Designing a nanobody against octopus mL53

The target is large ribosomal subunit protein mL53 from octopus, possibly a single domain of it: MAVTPVHITKQVIKRLSKVNLRPVKRIAFTFNPFVGDVISLRECLFHLNSRKILGTNPKVTMKVDVKSNLCDPVMEVNYNDDTTTLYKTKNLTSLEIIDNFLQNLDSKAVVEESPILTKKSKKRH

The starting binder is a nanobody (VHH): QVQLVESGGGLVQAGGSLRLSCAASGSISFFDLMGWYRQAPGKQRELVAAIFGHDNLNYADSVKGRFTLSRDNAKNTVYLQMNSLKPEDTAVYYCNVDRFGQYWGQGTQVTVSS

Co-folded model of the target and the binder:
């Protein structure tokens, strides 16, 4: 049974309902809008760039690099701890990308807390 | 659900200037990707300039320094100021809004004569 685009979109929206971008410094989206393999990148771009989600981190930078030449679509996440994750979105669903992104956010949110808040343990099980 | 109306095209001599306008009707968002693409006869449609949000600007290398994209959110309008025009800029210029899908205007002809 194939997973339909509507099902993927509903799951992405659900996953992002509690997202917090505080650990994120920058997200860059690179794509050619005329290539057919950009659906996952566009879903990530437009779902992440909502007033609610951007409000979780007013300092986050969104970079959109629109290309006219052949290029593979890429979503690159730069975190405040200077680490980077690159998603080659051509062969991934937006749900796969978002699930991995949320795992990374959760692991980095523990490190981002103030010393006082960190001592109170924000771990979730 | 989004309609785009381009204006400002025409015939101009090399070295001249034109200003393109694209007024959007319907629901658009500050977080839409908006911009201009162009297509010369026998060529593929290519990026000219695009803006996302306040300051995320993209220009084709061939137009950097000559073209300026700006946005008036109160009027739901983007503008393309084209200076130092060259015959190679001759094309149909299309306005685009991208929001989970692309919406295109019908295009406006720009012709730059030598």
């Amino acid at each position: 049974m194939a997973v339909t685009p509507v099902h993927i979109t509903k799951q992405v929206i659900k996953r992002l309902s509690k997202v917090n971008l505080r650990p994120v410094k920058r997200i860059a989206f690179t794509f050619n809008p005329f290539v057919g393999d950009v659906i996952s990148l566009r879903e990530c771009l437009f779902h992440l760039n909502s007033r609610k989600i951007l409000g979780t981190n007013p300092k986050v930078t969104m970079k959109v690099d629109v290309k006219s030449n052949l290029c593979d679509p890429v979503m690159e996440v730069n975190y405040n701890d200077d680490t980077t994750t690159l998603y080659k979105t051509k062969n991934l669903t937006s749900l796969e990308i978002i699930d991995n992104f949320l795992q990374n956010l959760d692991s980095k949110a523990v490190v981002e807390e103030s010393p006082i808040l960190t001592k109170k343990s924000k771990k979730r099980h | 659900q989004v309609q785009l109306v381009e204006s400002g095209g025409g015939l101009v001599q090399a070295g001249g200037s034109l200003r393109l306008s694209c007024a959007a009707s319907g629901s658009i968002s500050f977080f839409d990707l908006m911009g201009w693409y162009r297509q010369a006869p026998g060529k593929q449609r290519e990026l000219v300039a695009a803006i996302f949000g306040h300051d995320n600007l993209n220009y084709a290398d061939s137009v950097k320094g000559r073209f300026t994209l700006s946005r008036d959110n109160a009027k739901n309008t983007v503008y393309l100021q084209m200076n130092s025009l060259k015959p190679e800029d001759t094309a149909v210029y299309y306005c685009n809004v991208d929001r989970f899908g692309q919406y295109w205007g019908q295009g406006t002809q720009v012709t730059v004569s030598s």

The site has a helical part, including target R42, E43, F46, N49 and L54, a strand running from M62 to V66, and a loop carrying P33 and F34. The binder's CDR1 and CDR3 mainly face the helical part, CDR2 lies along the strand, and framework residues Y37, R45 and W104 meet the loop. Residues are numbered sequentially along each chain, without an antibody numbering scheme.

All structures and outcomes here are computed predictions, with no experimental measurement behind them. Each mutant is built on the current lead, the best design so far, and compared with it.

We begin with N58->E + R99->L. Binder N58, in CDR2, hydrogen-bonds to the backbone of target V64 and V66 and lies against D65 and V66, while R99, in CDR3, only grazes target F46. The mutant ranks far worse, and no reliable binding arrangement emerges. Glutamate cannot donate hydrogen bonds as an amide does and brings negative charge near D65, a plausible cause, though the two mutations are not separated here.

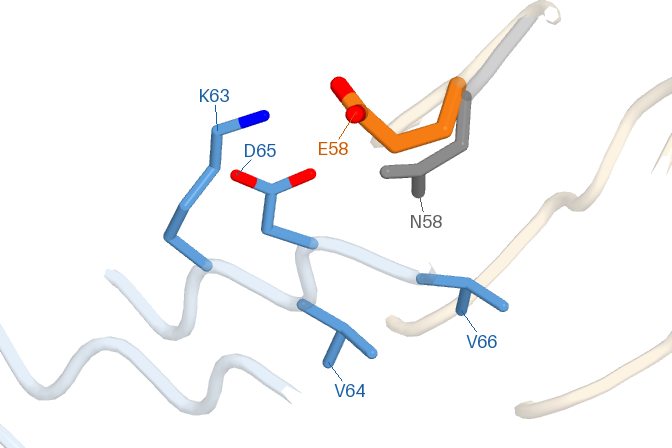
N58->E is laid onto the earlier pose beside target K63 to V66, with the old side chain gray, the new one orange and target residues blue. Only one of the repeated predictions is pictured each time, with dashes for its possible hydrogen bonds; only those that persist from model to model count as bonds in the text.

Next comes F52->N + L57->Y, both in CDR2. Binder F52 sits against target L45, F46, N49 and V64, bridging helix and strand, whereas L57 has no lasting target contact. The predicted loss is large, and the binder cannot be placed with confidence. A small polar residue probably fills this mostly hydrophobic patch poorly, although Y57 may also contribute.

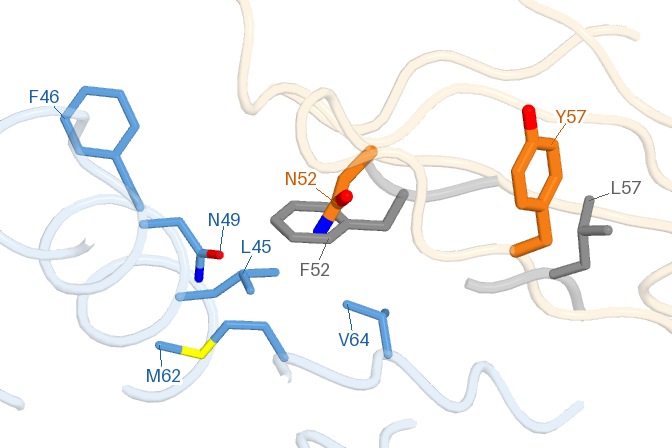
F52->N + L57->Y is shown with target L45, F46, N49, M62 and V64.

N58->R changes only the asparagine that bonds to the backbone of target V64 and V66. It is predicted to bind worse. Arginine forms a salt bridge with target D65 but gives up those hydrogen bonds. Binder L47 also loses its hydrogen bond to target S68, and binder D98 its contact with F46. The charge pair apparently cannot replace a close fit to the strand.

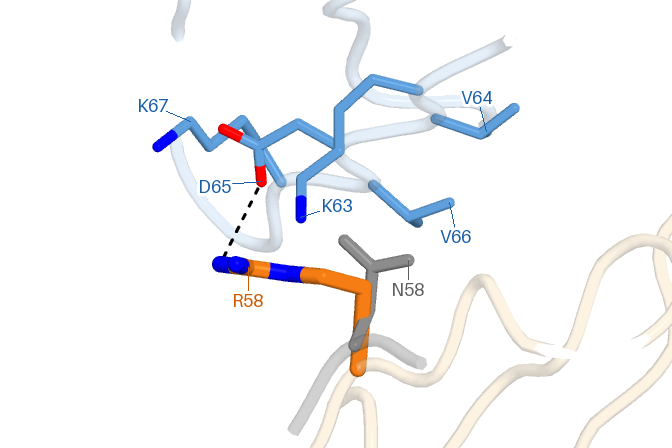
N58->R is shown beside target K63 to K67.

N56->Y alters the other CDR2 asparagine on the strand, which hydrogen-bonds to the backbone of target M62 and V64 and touches K63 and V64. This mutant ranks far worse and has no dependable pose. A bulky ring is probably unable to reach the backbone the way a short amide does.

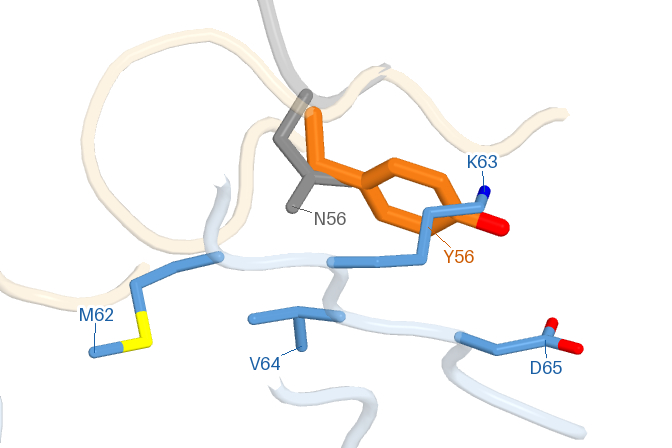
N56->Y is laid onto the earlier pose next to target M62 to D65.

In F31->Y + G101->R, the CDR1 phenylalanine rests on target N49 and L54, and the CDR3 glycine just brushes target R42. The pair is predicted to be helpful and becomes the current lead. Y31 keeps the same partners, and R101 still makes only glancing contact with R42. The contacts do not explain the gain, and neither mutation can be credited alone.

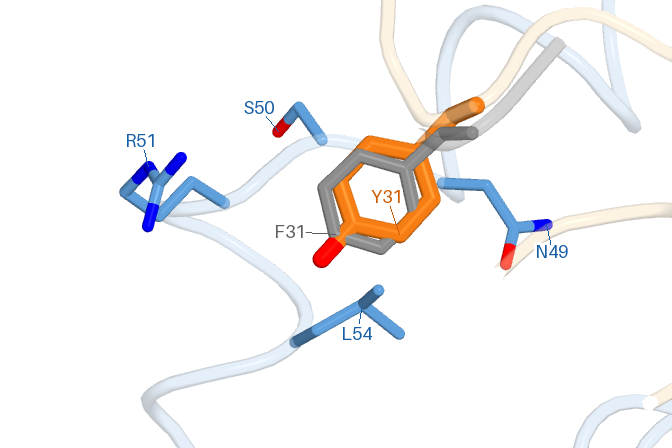
F31->Y is shown with target N49, S50, R51 and L54.

D98->E lengthens a CDR3 acid that forms a salt bridge with target R42 and lies against F46. The result is a predicted loss. E98 keeps the salt bridge but touches the target's F31 instead of F46, while binder L33 loses target V66 and binder F52 loses F46. The extra methylene seems to disturb the surrounding fit even though the charge is conserved.

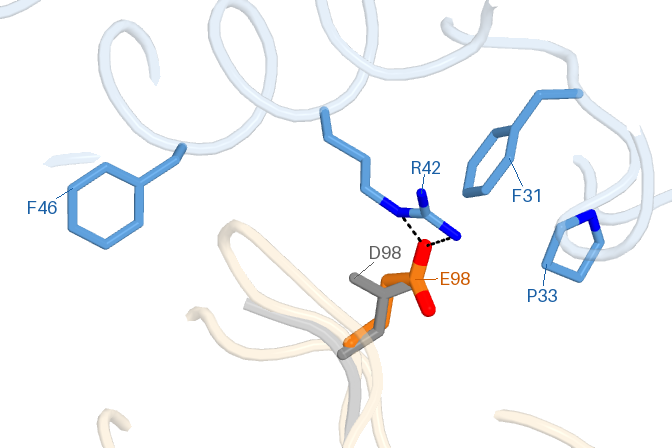
D98->E is shown among target F31, P33, R42 and F46.

N56->K replaces an amide that, in the current lead, bonds to the backbone of target M62 and touches K63 and V64. It is expected to reduce affinity sharply. Lysine merely rests against M62, without the hydrogen bond. As with tyrosine, a longer side chain seems ill suited to this spot, and positive charge near target K63 may add to the cost.

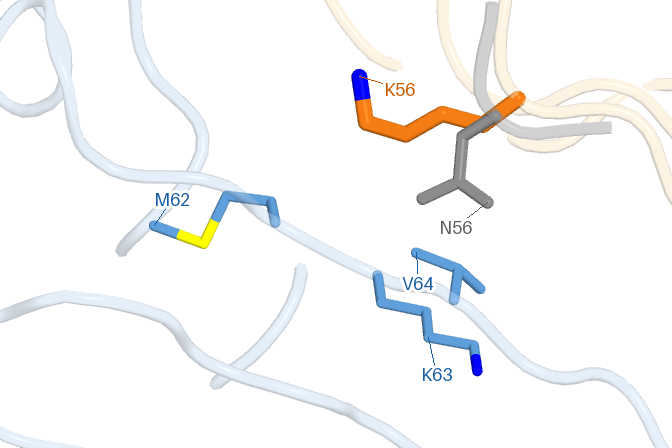
N56->K is shown beside target M62, K63 and V64.

Y31->D + R99->K changes the binder ring lying on target N49 and L54 and the arginine at the edge of F46. The mutant ranks worse. D31 makes a backbone hydrogen bond with N49 but leaves L54, and K99 settles against F46. Binder F52 trades target F46 for M62, and binder Q102 reaches R42, but N56 loses its bond to the M62 backbone and F100 loses target H47. The cost may lie in this wider rearrangement and cannot be assigned to either mutation.

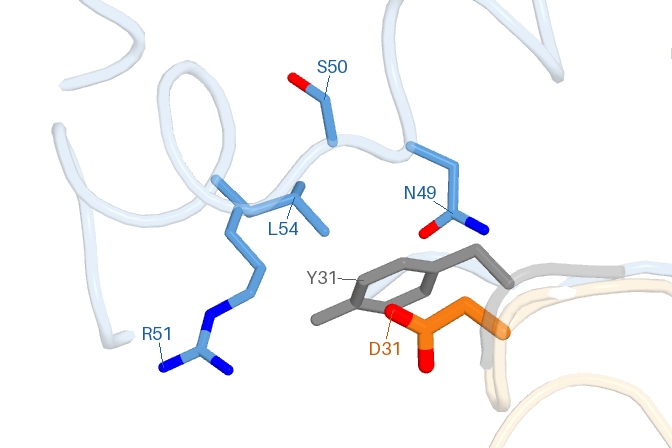
Y31->D is shown with target N49, S50, R51 and L54.

N58->M puts a nonpolar chain in place of the amide bonded to the backbone of target V64 and V66. It is predicted to be harmful. The binder adopts a different pose, with M58 against target F34, which suggests that the asparagine helps hold CDR2 in register along the strand.

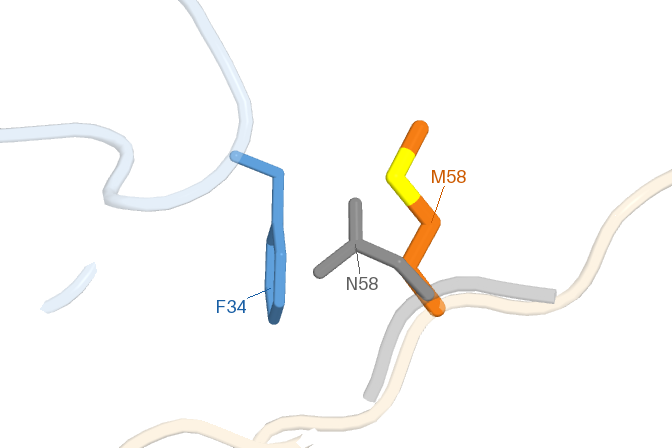
N58->M is shown near target F34, with the old binder laid onto the new pose.

N58->D keeps the shape of that same backbone-bonded residue but makes it an acid. The mutant ranks far worse, with no trustworthy placement on the target. Shape is evidently not enough: aspartate lacks the amide's hydrogen-bond donor and may be repelled by target D65.

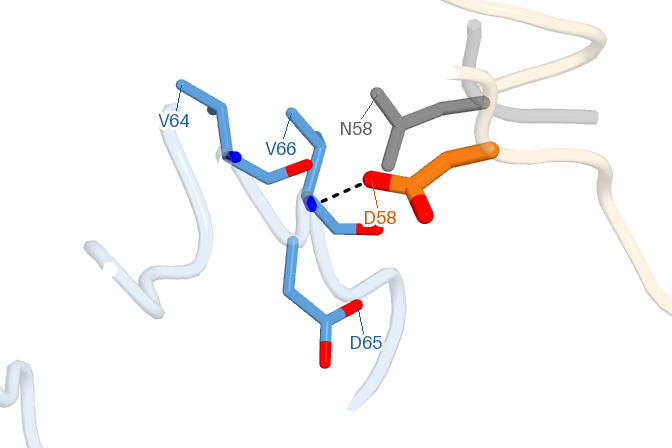
N58->D is shown beside target V64, D65 and V66.

F100->L changes a CDR3 ring that lies across target E43, F46 and H47. This is a predicted gain, and the mutant becomes the current lead. Leucine keeps E43 and F46 but gives up H47, and binder F52 loses its contact with F46. A smaller hydrophobic residue may sit more comfortably on the helix, though the contacts alone do not account for the improvement.

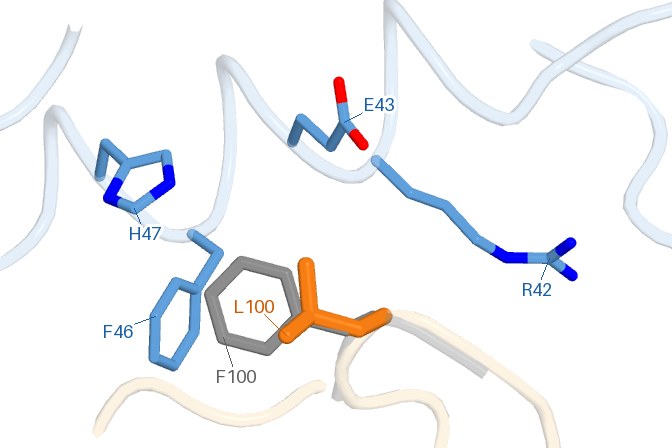
F100->L is shown against target R42, E43, F46 and H47.

N58->R now returns on the new lead, where the asparagine still bonds to the backbone of target V64 and V66. Again it is predicted to bind worse. The salt bridge to target D65 reappears in place of those bonds, and binder Y31 slips off target N49. Seeing this trade on both backgrounds strengthens the case that the backbone bonds matter more.

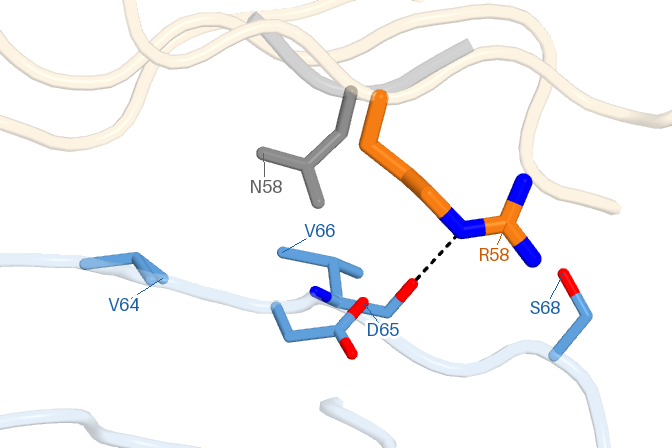
N58->R is shown with target V64, D65, V66 and S68.

R99->Q removes the charge from a CDR3 residue that now rests on target F46. It is predicted to be harmless, ranking about level with the current lead, which stays as it is. Glutamine makes the same contact, so positive charge appears unnecessary here.

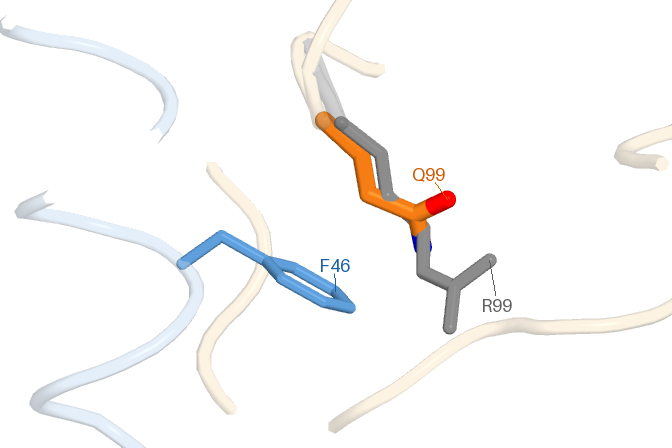
R99->Q is shown next to target F46.

In L33->P + L100->I, the CDR1 leucine touches target V64 and V66, and the CDR3 leucine touches E43 and F46. The pair is expected to reduce affinity greatly, and no convincing complex is predicted. Proline removes a backbone NH and restricts the chain, so it is the likelier cause, but the altered branching of isoleucine cannot be ruled out.

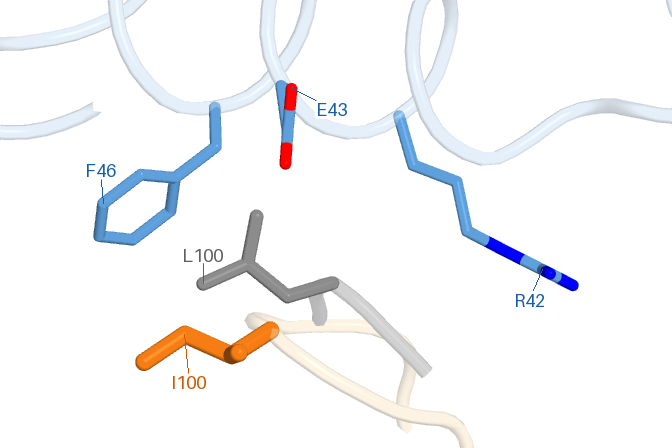
L100->I is laid onto the earlier pose near target R42, E43 and F46.

Y31->N swaps the binder ring on target N49 and L54 for a small amide. The ranking hardly moves, and the lead keeps its tyrosine. N31 hydrogen-bonds to the backbone of N49, which may offset the lost packing. A ring therefore seems optional, and its removal alone is unlikely to explain the earlier loss with Y31->D + R99->K.

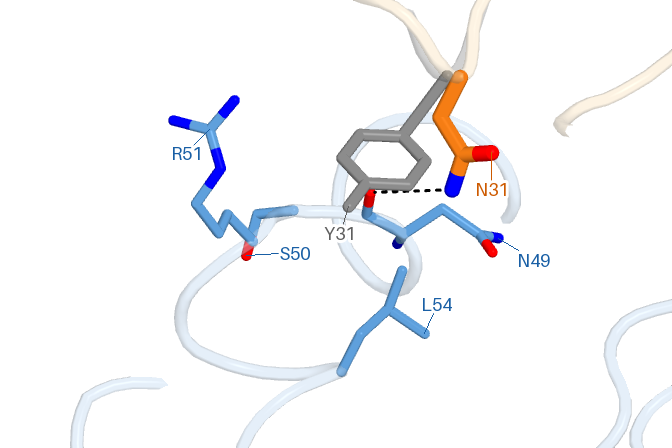
Y31->N is shown with target N49, S50, R51 and L54.

F30->I changes a CDR1 residue that has no persistent contact with the target. The mutant ranks better and becomes the current lead. Isoleucine makes no steady contact either, so any effect is presumably indirect, perhaps through the shape of the loop.

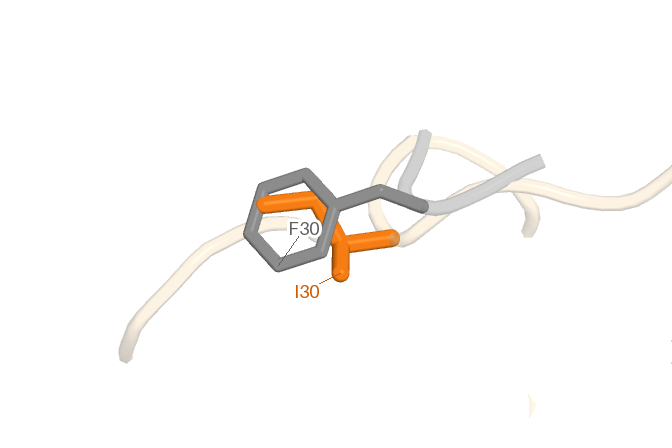
F30->I is shown with no target residue close enough to be drawn.

The best design overall carries F30->I + F31->Y + F100->L + G101->R. It ranks far better than the starting nanobody, and its interface is predicted with confidence. Its sequence is: QVQLVESGGGLVQAGGSLRLSCAASGSISIYDLMGWYRQAPGKQRELVAAIFGHDNLNYADSVKGRFTLSRDNAKNTVYLQMNSLKPEDTAVYYCNVDRLRQYWGQGTQVTVSS

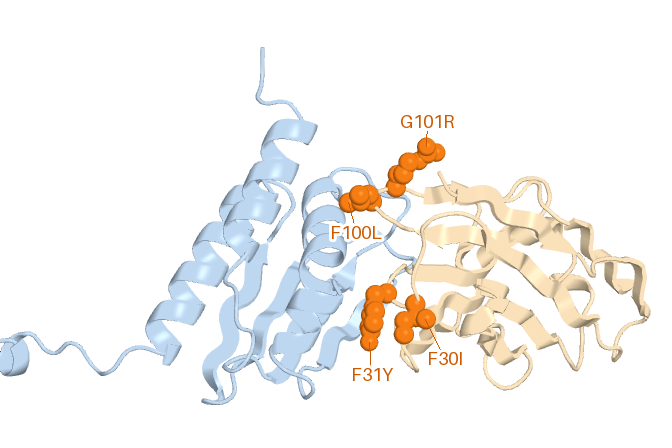
The whole final complex is shown with the target pale blue, the binder pale orange and the side chains that differ from the start as orange spheres.

For this target, the predictions favor short, neutral amides at binder positions 56 and 58, hydrogen-bonded to the strand backbone around target V64 and V66. They favor aspartate over glutamate at 98, paired with target R42, and leucine over phenylalanine at 100, against E43 and F46. Binder L33 and F52 supply hydrophobic contacts with the strand and helix and seem worth keeping, though each was changed only as part of a pair. Framework Y37, R45 and W104 cover target F34 but were never varied.

There is more freedom at binder position 31, where tyrosine or asparagine serves, and at 99, where arginine or glutamine does. Isoleucine is favored at 30 despite lying off the interface. The predictions argue against charged or larger residues at 56 and 58, even when they offer a salt bridge to target D65, and suggest caution with proline at 33 or a small polar residue at 52.